# Tuning a nanobody against a NIPSNAP domain

The target is a bacterial NIPSNAP domain-containing protein.

Target sequence: MAKEYQLRMYDVAEGKMDDFLAIFPAVVEARRSVGFDVVGVWTIPEENKFVWIVSTEAPGGIDALADAYHASPLRAAIHPEPASFLDKIETVSMQAVAF

Starting nanobody, numbered sequentially along the chain: QVQLVESGGGLVQAGGSLRLSCAASGRSLENFDVGWFRQAPGKEREIVGAIRLLNGETYYADSVRGRVTISRDYAQNTVYLQMNSLKPEDTAVYYCAAGEFNKKADVPDESNYKYWGQGTQVTVSS

Predicted starting complex, target first:
Amino acid sequence: MAKEYQLRMYDVAEGKMDDFLAIFPAVVEARRSVGFDVVGVWTIPEENKFVWIVSTEAPGGIDALADAYHASPLRAAIHPEPASFLDKIETVSMQAVAF
Amino acid sequence: QVQLVESGGGLVQAGGSLRLSCAASGRSLENFDVGWFRQAPGKEREIVGAIRLLNGETYYADSVRGRVTISRDYAQNTVYLQMNSLKPEDTAVYYCAAGEFNKKADVPDESNYKYWGQGTQVTVSS
Repeated sequence: MAKEYQLRMYDVAEGKMDDFLAIFPAVVEARRSVGFDVVGVWTIPEENKFVWIVSTEAPGGIDALADAYHASPLRAAIHPEPASFLDKIETVSMQAVAF
Repeated sequence: QVQLVESGGGLVQAGGSLRLSCAASGRSLENFDVGWFRQAPGKEREIVGAIRLLNGETYYADSVRGRVTISRDYAQNTVYLQMNSLKPEDTAVYYCAAGEFNKKADVPDESNYKYWGQGTQVTVSS
């Protein structure tokens, strides 16, 4: 199976980065439970942004796993809602470059 | 990319109801806002309403408030526009559109919606 990668870029609401970072491990656990790999996680403090990369080799790819994540019991148990700390979400499919 | 396909349009008598569907493929809409727009002949395209899929929040234009409901089928990656008490003035091509979540975006602004369907015709006869 070809490995799919997705870049996830979040604008975090003013003053909410610590709150978001506190809930983020639960997001990772839920994403992993349905088959996501977490490639890396970063903040860009000067811009109050949060960036991470996920991947999978699973059938149906990133989009099928996203649907499974939002249907999962672990996602349903996450409180407060992670998006309540965010102003904007952008996601982009990426292709690996060999070198 | 996201592909959107509208369906459910047709001819209906004034006072009647229609349910439009917007089926999405290509990407999960998990982080998207979905808007319904319409364009009558000779008029500018205008928003009808929108739903924020992250949390289910909805927006409705004043011209349709109380007559339309937007909902989502979580299992089928589909957004619906239920229209009731239809009037001849509701005759238009209806489009669904999707853009990624942005809390600060002006919901009626078409520039916030990157992906658009081809439209479905709704005709309301008197």

Nothing here is measured: every structure and every outcome is a computed prediction.

## CDR3 around target D87

Problem: The binder's R27, in CDR1, hydrogen bonds to target T91. Its K103, in CDR3, bonds to the backbone of target L86 and D87. Does R27S+K103S damage the interface?

Solution: Yes, binding likely suffers badly. S103 still bonds to D87 but lets go of L86, and S27 loses T91. Serine is probably too short at one or both sites. The starting sequence remains the working design.

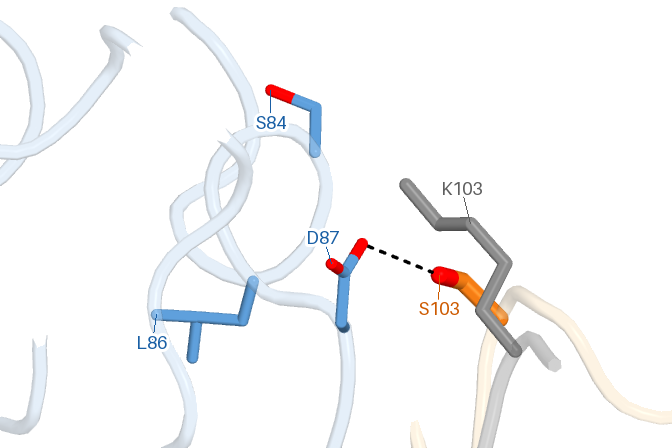
K103S beside target S84, L86 and D87, with the old side chain gray, the new one orange and target residues blue. Each close-up shows one of several predicted models, with close polar atoms joined by dashes; the description keeps to bonds found in a majority of the models.

Problem: L54, in CDR2, rests against target A83 and I89, while K103 lies along D87. Does L54V+K103R hold the target as well as before?

Solution: Yes, and it is predicted to hold better. V54 keeps only A83, but R103 adds a salt bridge to D87 and a bond to A83's backbone. Arginine's broad, hydrogen-donating tip plausibly explains the gain, though neither mutation is tried alone. This becomes the working design.

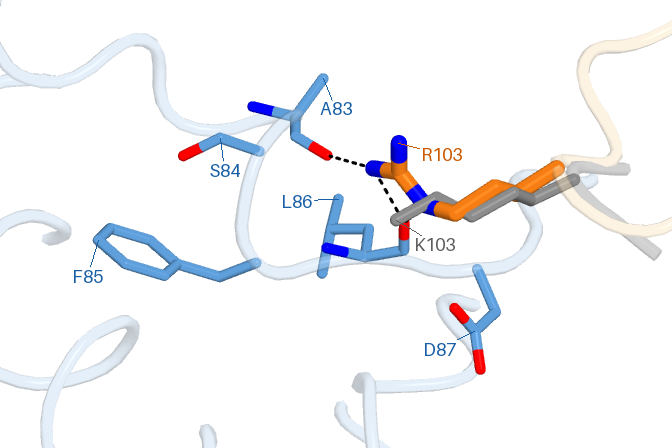
K103R with target A83, L86 and D87.

Problem: The binder's N55 touches target E81, and R103 links A83, L86 and D87. Is N55H+R103Y a gain, a loss or neutral?

Solution: A predicted loss. H55 additionally reaches A83, but Y103 holds only D87, without the salt bridge. The missing positive charge probably matters. We keep the working design.

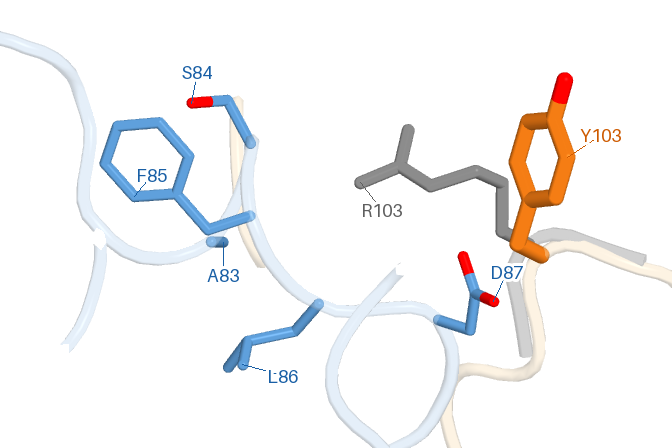
R103Y with target A83, L86 and D87.

## The target's D63 helix and I89 strand

Problem: In CDR1, G26 grazes target D63, while S28 bonds to D63 through its backbone and also to D67. Does G26K+S28T harm the interface?

Solution: No, binding likely holds, though neither mutation is kept. Threonine preserves the hydroxyl and the same bonds. K26 forms no salt bridge, so its charge seems unused.

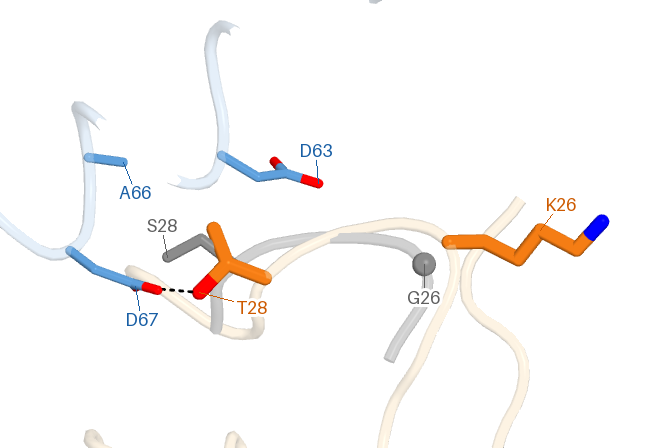
G26K+S28T near target D63 and D67.

Problem: F101, in CDR3, covers target L86 through I89 and pairs backbones with I89. R103 forms its salt bridge to D87. Does F101L+R103L hold on as well?

Solution: No, the modelled grip is far weaker. L101 touches only I89, without the backbone pairing, and L103 loses the salt bridge and the bonds to A83 and L86. Leucine offers neither a broad ring nor a polar tip, which probably loosens the loop. The working design stands.

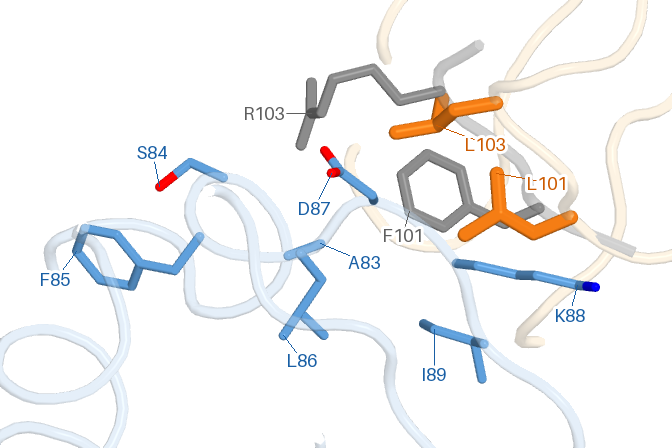
F101L+R103L along target A83 to I89.

Problem: The binder's N31, in CDR1, leans on target I89, which F101 also covers. How would you label N31I+F101L: gain, loss or neutral?

Solution: A loss in predicted binding, so we drop it. I31 extends to target E90 and T91, but L101 gives up L86 and D87, and R103's salt bridge disappears. The extra packing apparently fails to offset a looser CDR3.

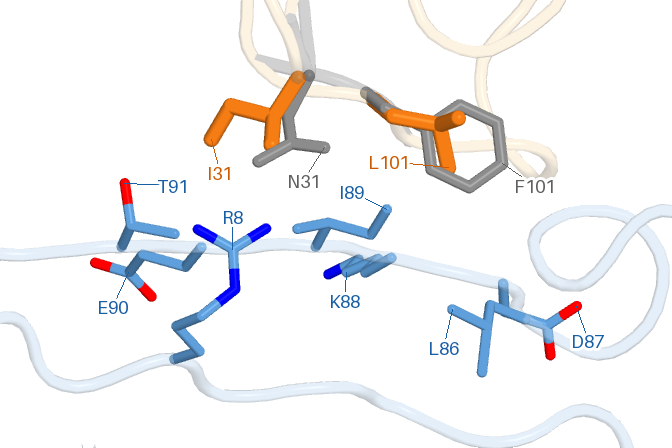
N31I+F101L around target L86 to T91.

Problem: N31 contacts target I89, and E100, in CDR3, bonds to the backbone of T91. Does N31D+E100G damage the interface?

Solution: No, binding likely stays level, and the working design is unchanged. D31 gains a salt bridge to target R8, while G100 loses T91, as does the binder's R27. These effects may cancel.

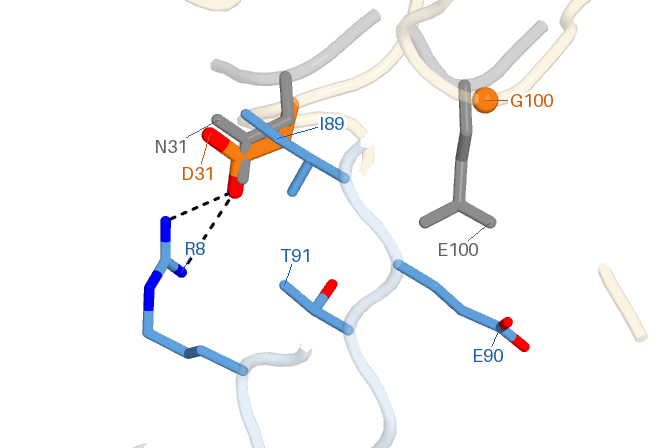
N31D+E100G near target R8, I89 and T91.

## CDR1 between target T91 and H70

Problem: R27 bonds to target T91, whereas K104, in CDR3, now only brushes D87. Does R27N+K104P hold the target as firmly?

Solution: No, it is predicted to hold much less well and is discarded. N27 loses T91, and P104 makes no lasting contact. As with serine, shortening position 27 looks costly, although proline could also distort CDR3.

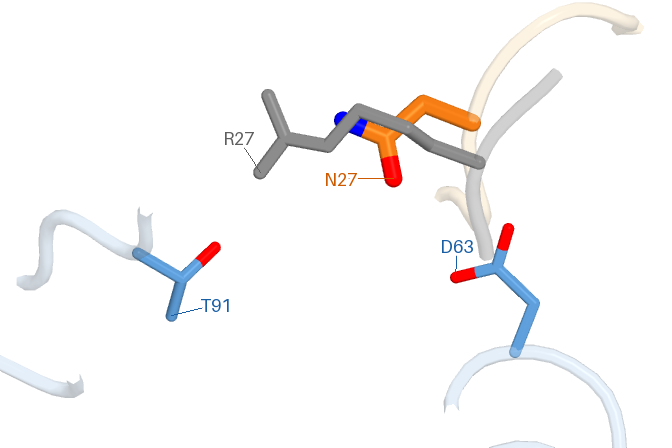
R27N with target D63 and T91.

Problem: Near R27 and its bond to T91, the binder's E30 forms salt bridges with target R8 and R31, bonds to H70 and touches A66. Is R27P+E30D a gain, a loss or neutral?

Solution: A large predicted loss. P27 misses T91, and D30 merely rests against H70. Aspartate has the same charge as glutamate but seems too short to reach the arginines. Neither mutation carries forward.

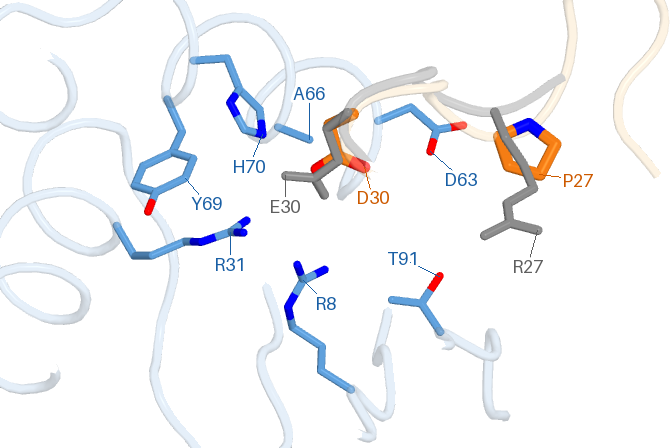
R27P+E30D with target R8, R31, H70 and T91.

## CDR2 and the loops beside it

Problem: S28 bonds to target D63 and D67, and V54 sits against A83. Does S28E+V54A hurt the interface?

Solution: No, binding likely holds, and the working design stays. E28 keeps the backbone bond to D63, despite bringing like charge near D67, while A54 only skims the target. The backbone bond may matter more than serine's hydroxyl, and position 54 seems to need little bulk.

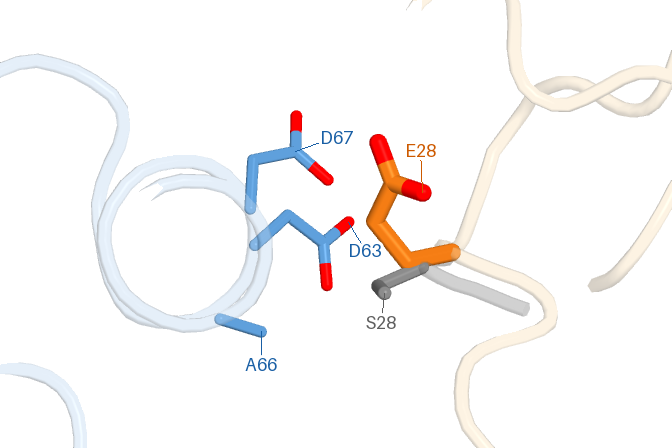
S28E beside target D63, A66 and D67.

Problem: V54 touches target A83, and F101 spans L86 to I89. Does V54K+F101L hold on as well as before?

Solution: No, predicted binding is far worse, and we set it aside. No reliable binding arrangement emerges, so contacts cannot explain the result. A long, charged lysine may fit poorly beside A83, but that is a guess.

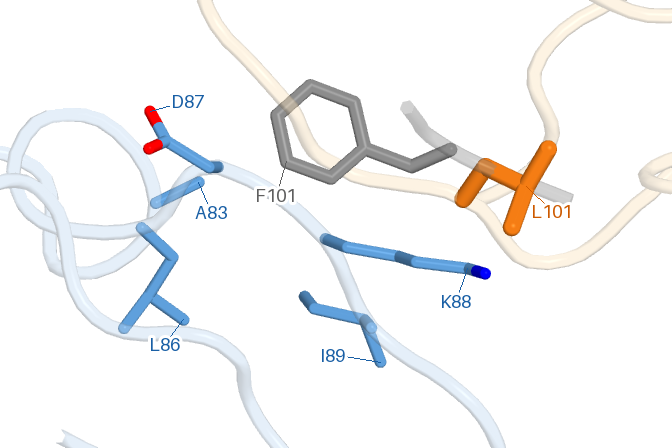
F101L with target A83 and L86 to I89.

## The target's R8, H70 and neighboring strand

Problem: G26 hardly reaches target D63, while E30 engages R8, R31 and H70. Would you call G26F+E30N a gain, a loss or neutral?

Solution: A modelled loss, so it is not kept. F26 finds nothing new. N30 touches H70 and bonds to D67, but an uncharged amide cannot form glutamate's salt bridges, the likelier cause.

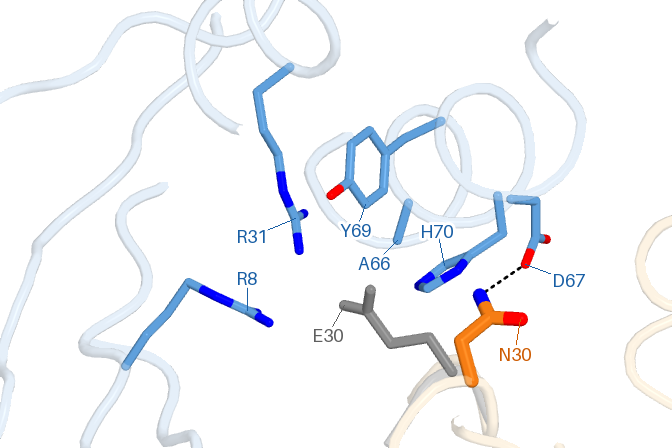
E30N with target R8, R31, D67 and H70.

Problem: S28 ties CDR1 to target D63 and D67, and F101 lies over L86 to I89. Does S28G+F101K damage the interface?

Solution: Yes, binding likely suffers greatly. K101 keeps the I89 backbone pairing and bonds to A83 and L86, but the nanobody shifts. G28 leaves D63 and D67, R27 loses T91, and E30 trades target R8 and R31 for R75. Either mutation might trigger the move. The working design stands.

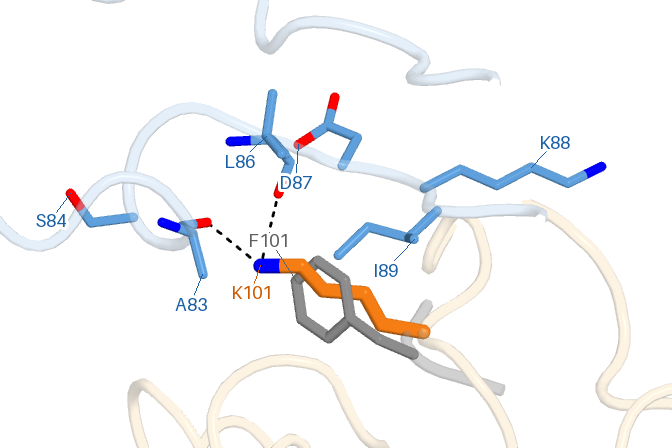
F101K with target A83, L86 and I89.

Problem: E100 bonds to the backbone of target T91, and neighboring N102 rests on K88. Does E100L+N102D hold the target as well?

Solution: Yes, about as well in the prediction, and it is not adopted. L100 loses T91, suggesting that bond is dispensable. D102 still touches K88, but opposite charges alone do not produce a salt bridge.

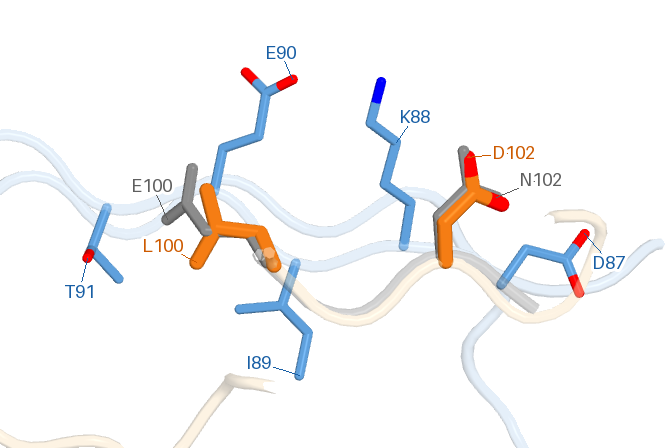
E100L+N102D near target K88, E90 and T91.

Problem: E30 pairs with target R8 and R31, and F101 covers the stretch ending at I89. Is E30Y+F101L a gain, a loss or neutral?

Solution: Neutral, as modelled, so the working design stays. Y30 abandons the salt bridges but lies against H70 and bonds to target R75 and E81. L101 keeps K88 and the I89 backbone pairing. Tyrosine's alternative foothold may compensate for the lost contacts.

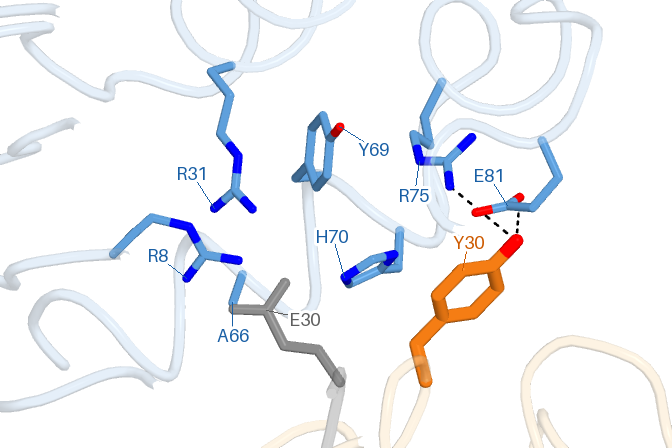
E30Y with target R8, R31, H70, R75 and E81.

Problem: The binder's N31 touches target I89, and its N55 touches E81. Does N31D+N55L harm the interface?

Solution: No, it likely benefits binding and becomes the working design. D31 again adds a salt bridge to R8 while keeping I89. L55 settles against nonpolar A83, and R103 gains a bond to target S84's backbone. Both mutations suit their surroundings, so either could contribute.

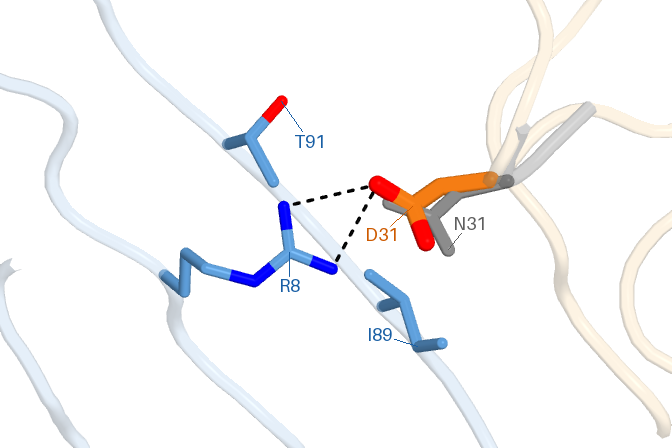
N31D with target R8, I89 and T91.

Problem: S28 bonds to target D63 and D67, and D31 now pairs with R8. Does S28I+D31F hold on as well?

Solution: No, it is predicted to hold far less well and is dropped. I28 leans on D63 and A66 without hydrogen bonds, and F31 keeps I89 but loses R8. Greasy side chains probably make poor partners for these charged residues.

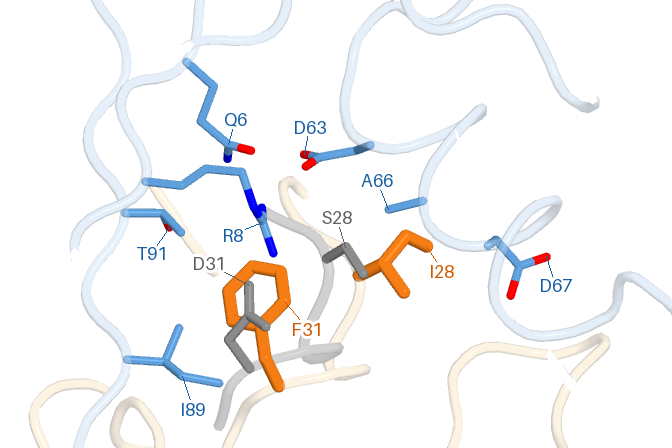
S28I+D31F with target R8, D63, D67 and I89.

## The whole interface

The best design carries N31D+L54V+N55L+K103R. It is predicted to bind far better than the start, with a confidently modelled interface.

Final sequence: QVQLVESGGGLVQAGGSLRLSCAASGRSLEDFDVGWFRQAPGKEREIVGAIRLVLGETYYADSVRGRVTISRDYAQNTVYLQMNSLKPEDTAVYYCAAGEFNRKADVPDESNYKYWGQGTQVTVSS

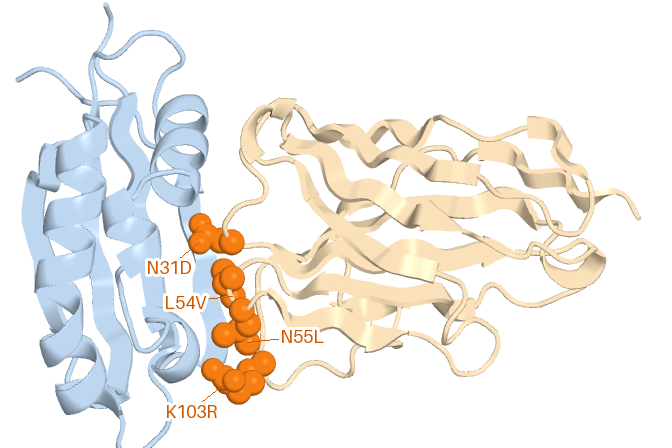
The final complex, with the target pale blue, the binder pale orange and the changed side chains as orange spheres.

What does this target want? Since mutations come in pairs, each position's role is an inference. In CDR3, the predictions favor phenylalanine at 101, covering target L86 to I89, and arginine at 103, gripping D87 and the nearby backbone. Leucine at 101 breaks even only alongside Y30.

In CDR1, they favor arginine at 27 to reach target T91, glutamate at 30 for target R8 and R31, and aspartate at 31 for R8. Serine, threonine and glutamate at 28 all preserve the backbone bond to D63. In CDR2, they favor nonpolar side chains against A83: a small one at 54 and leucine at 55. Binder positions 100 and 102 look more forgiving.

The predictions argue against shortening 27 or 30, removing the charge at 103, placing lysine at 54 or 101, using glycine at 28, and putting bulky nonpolar residues at 28 or 31.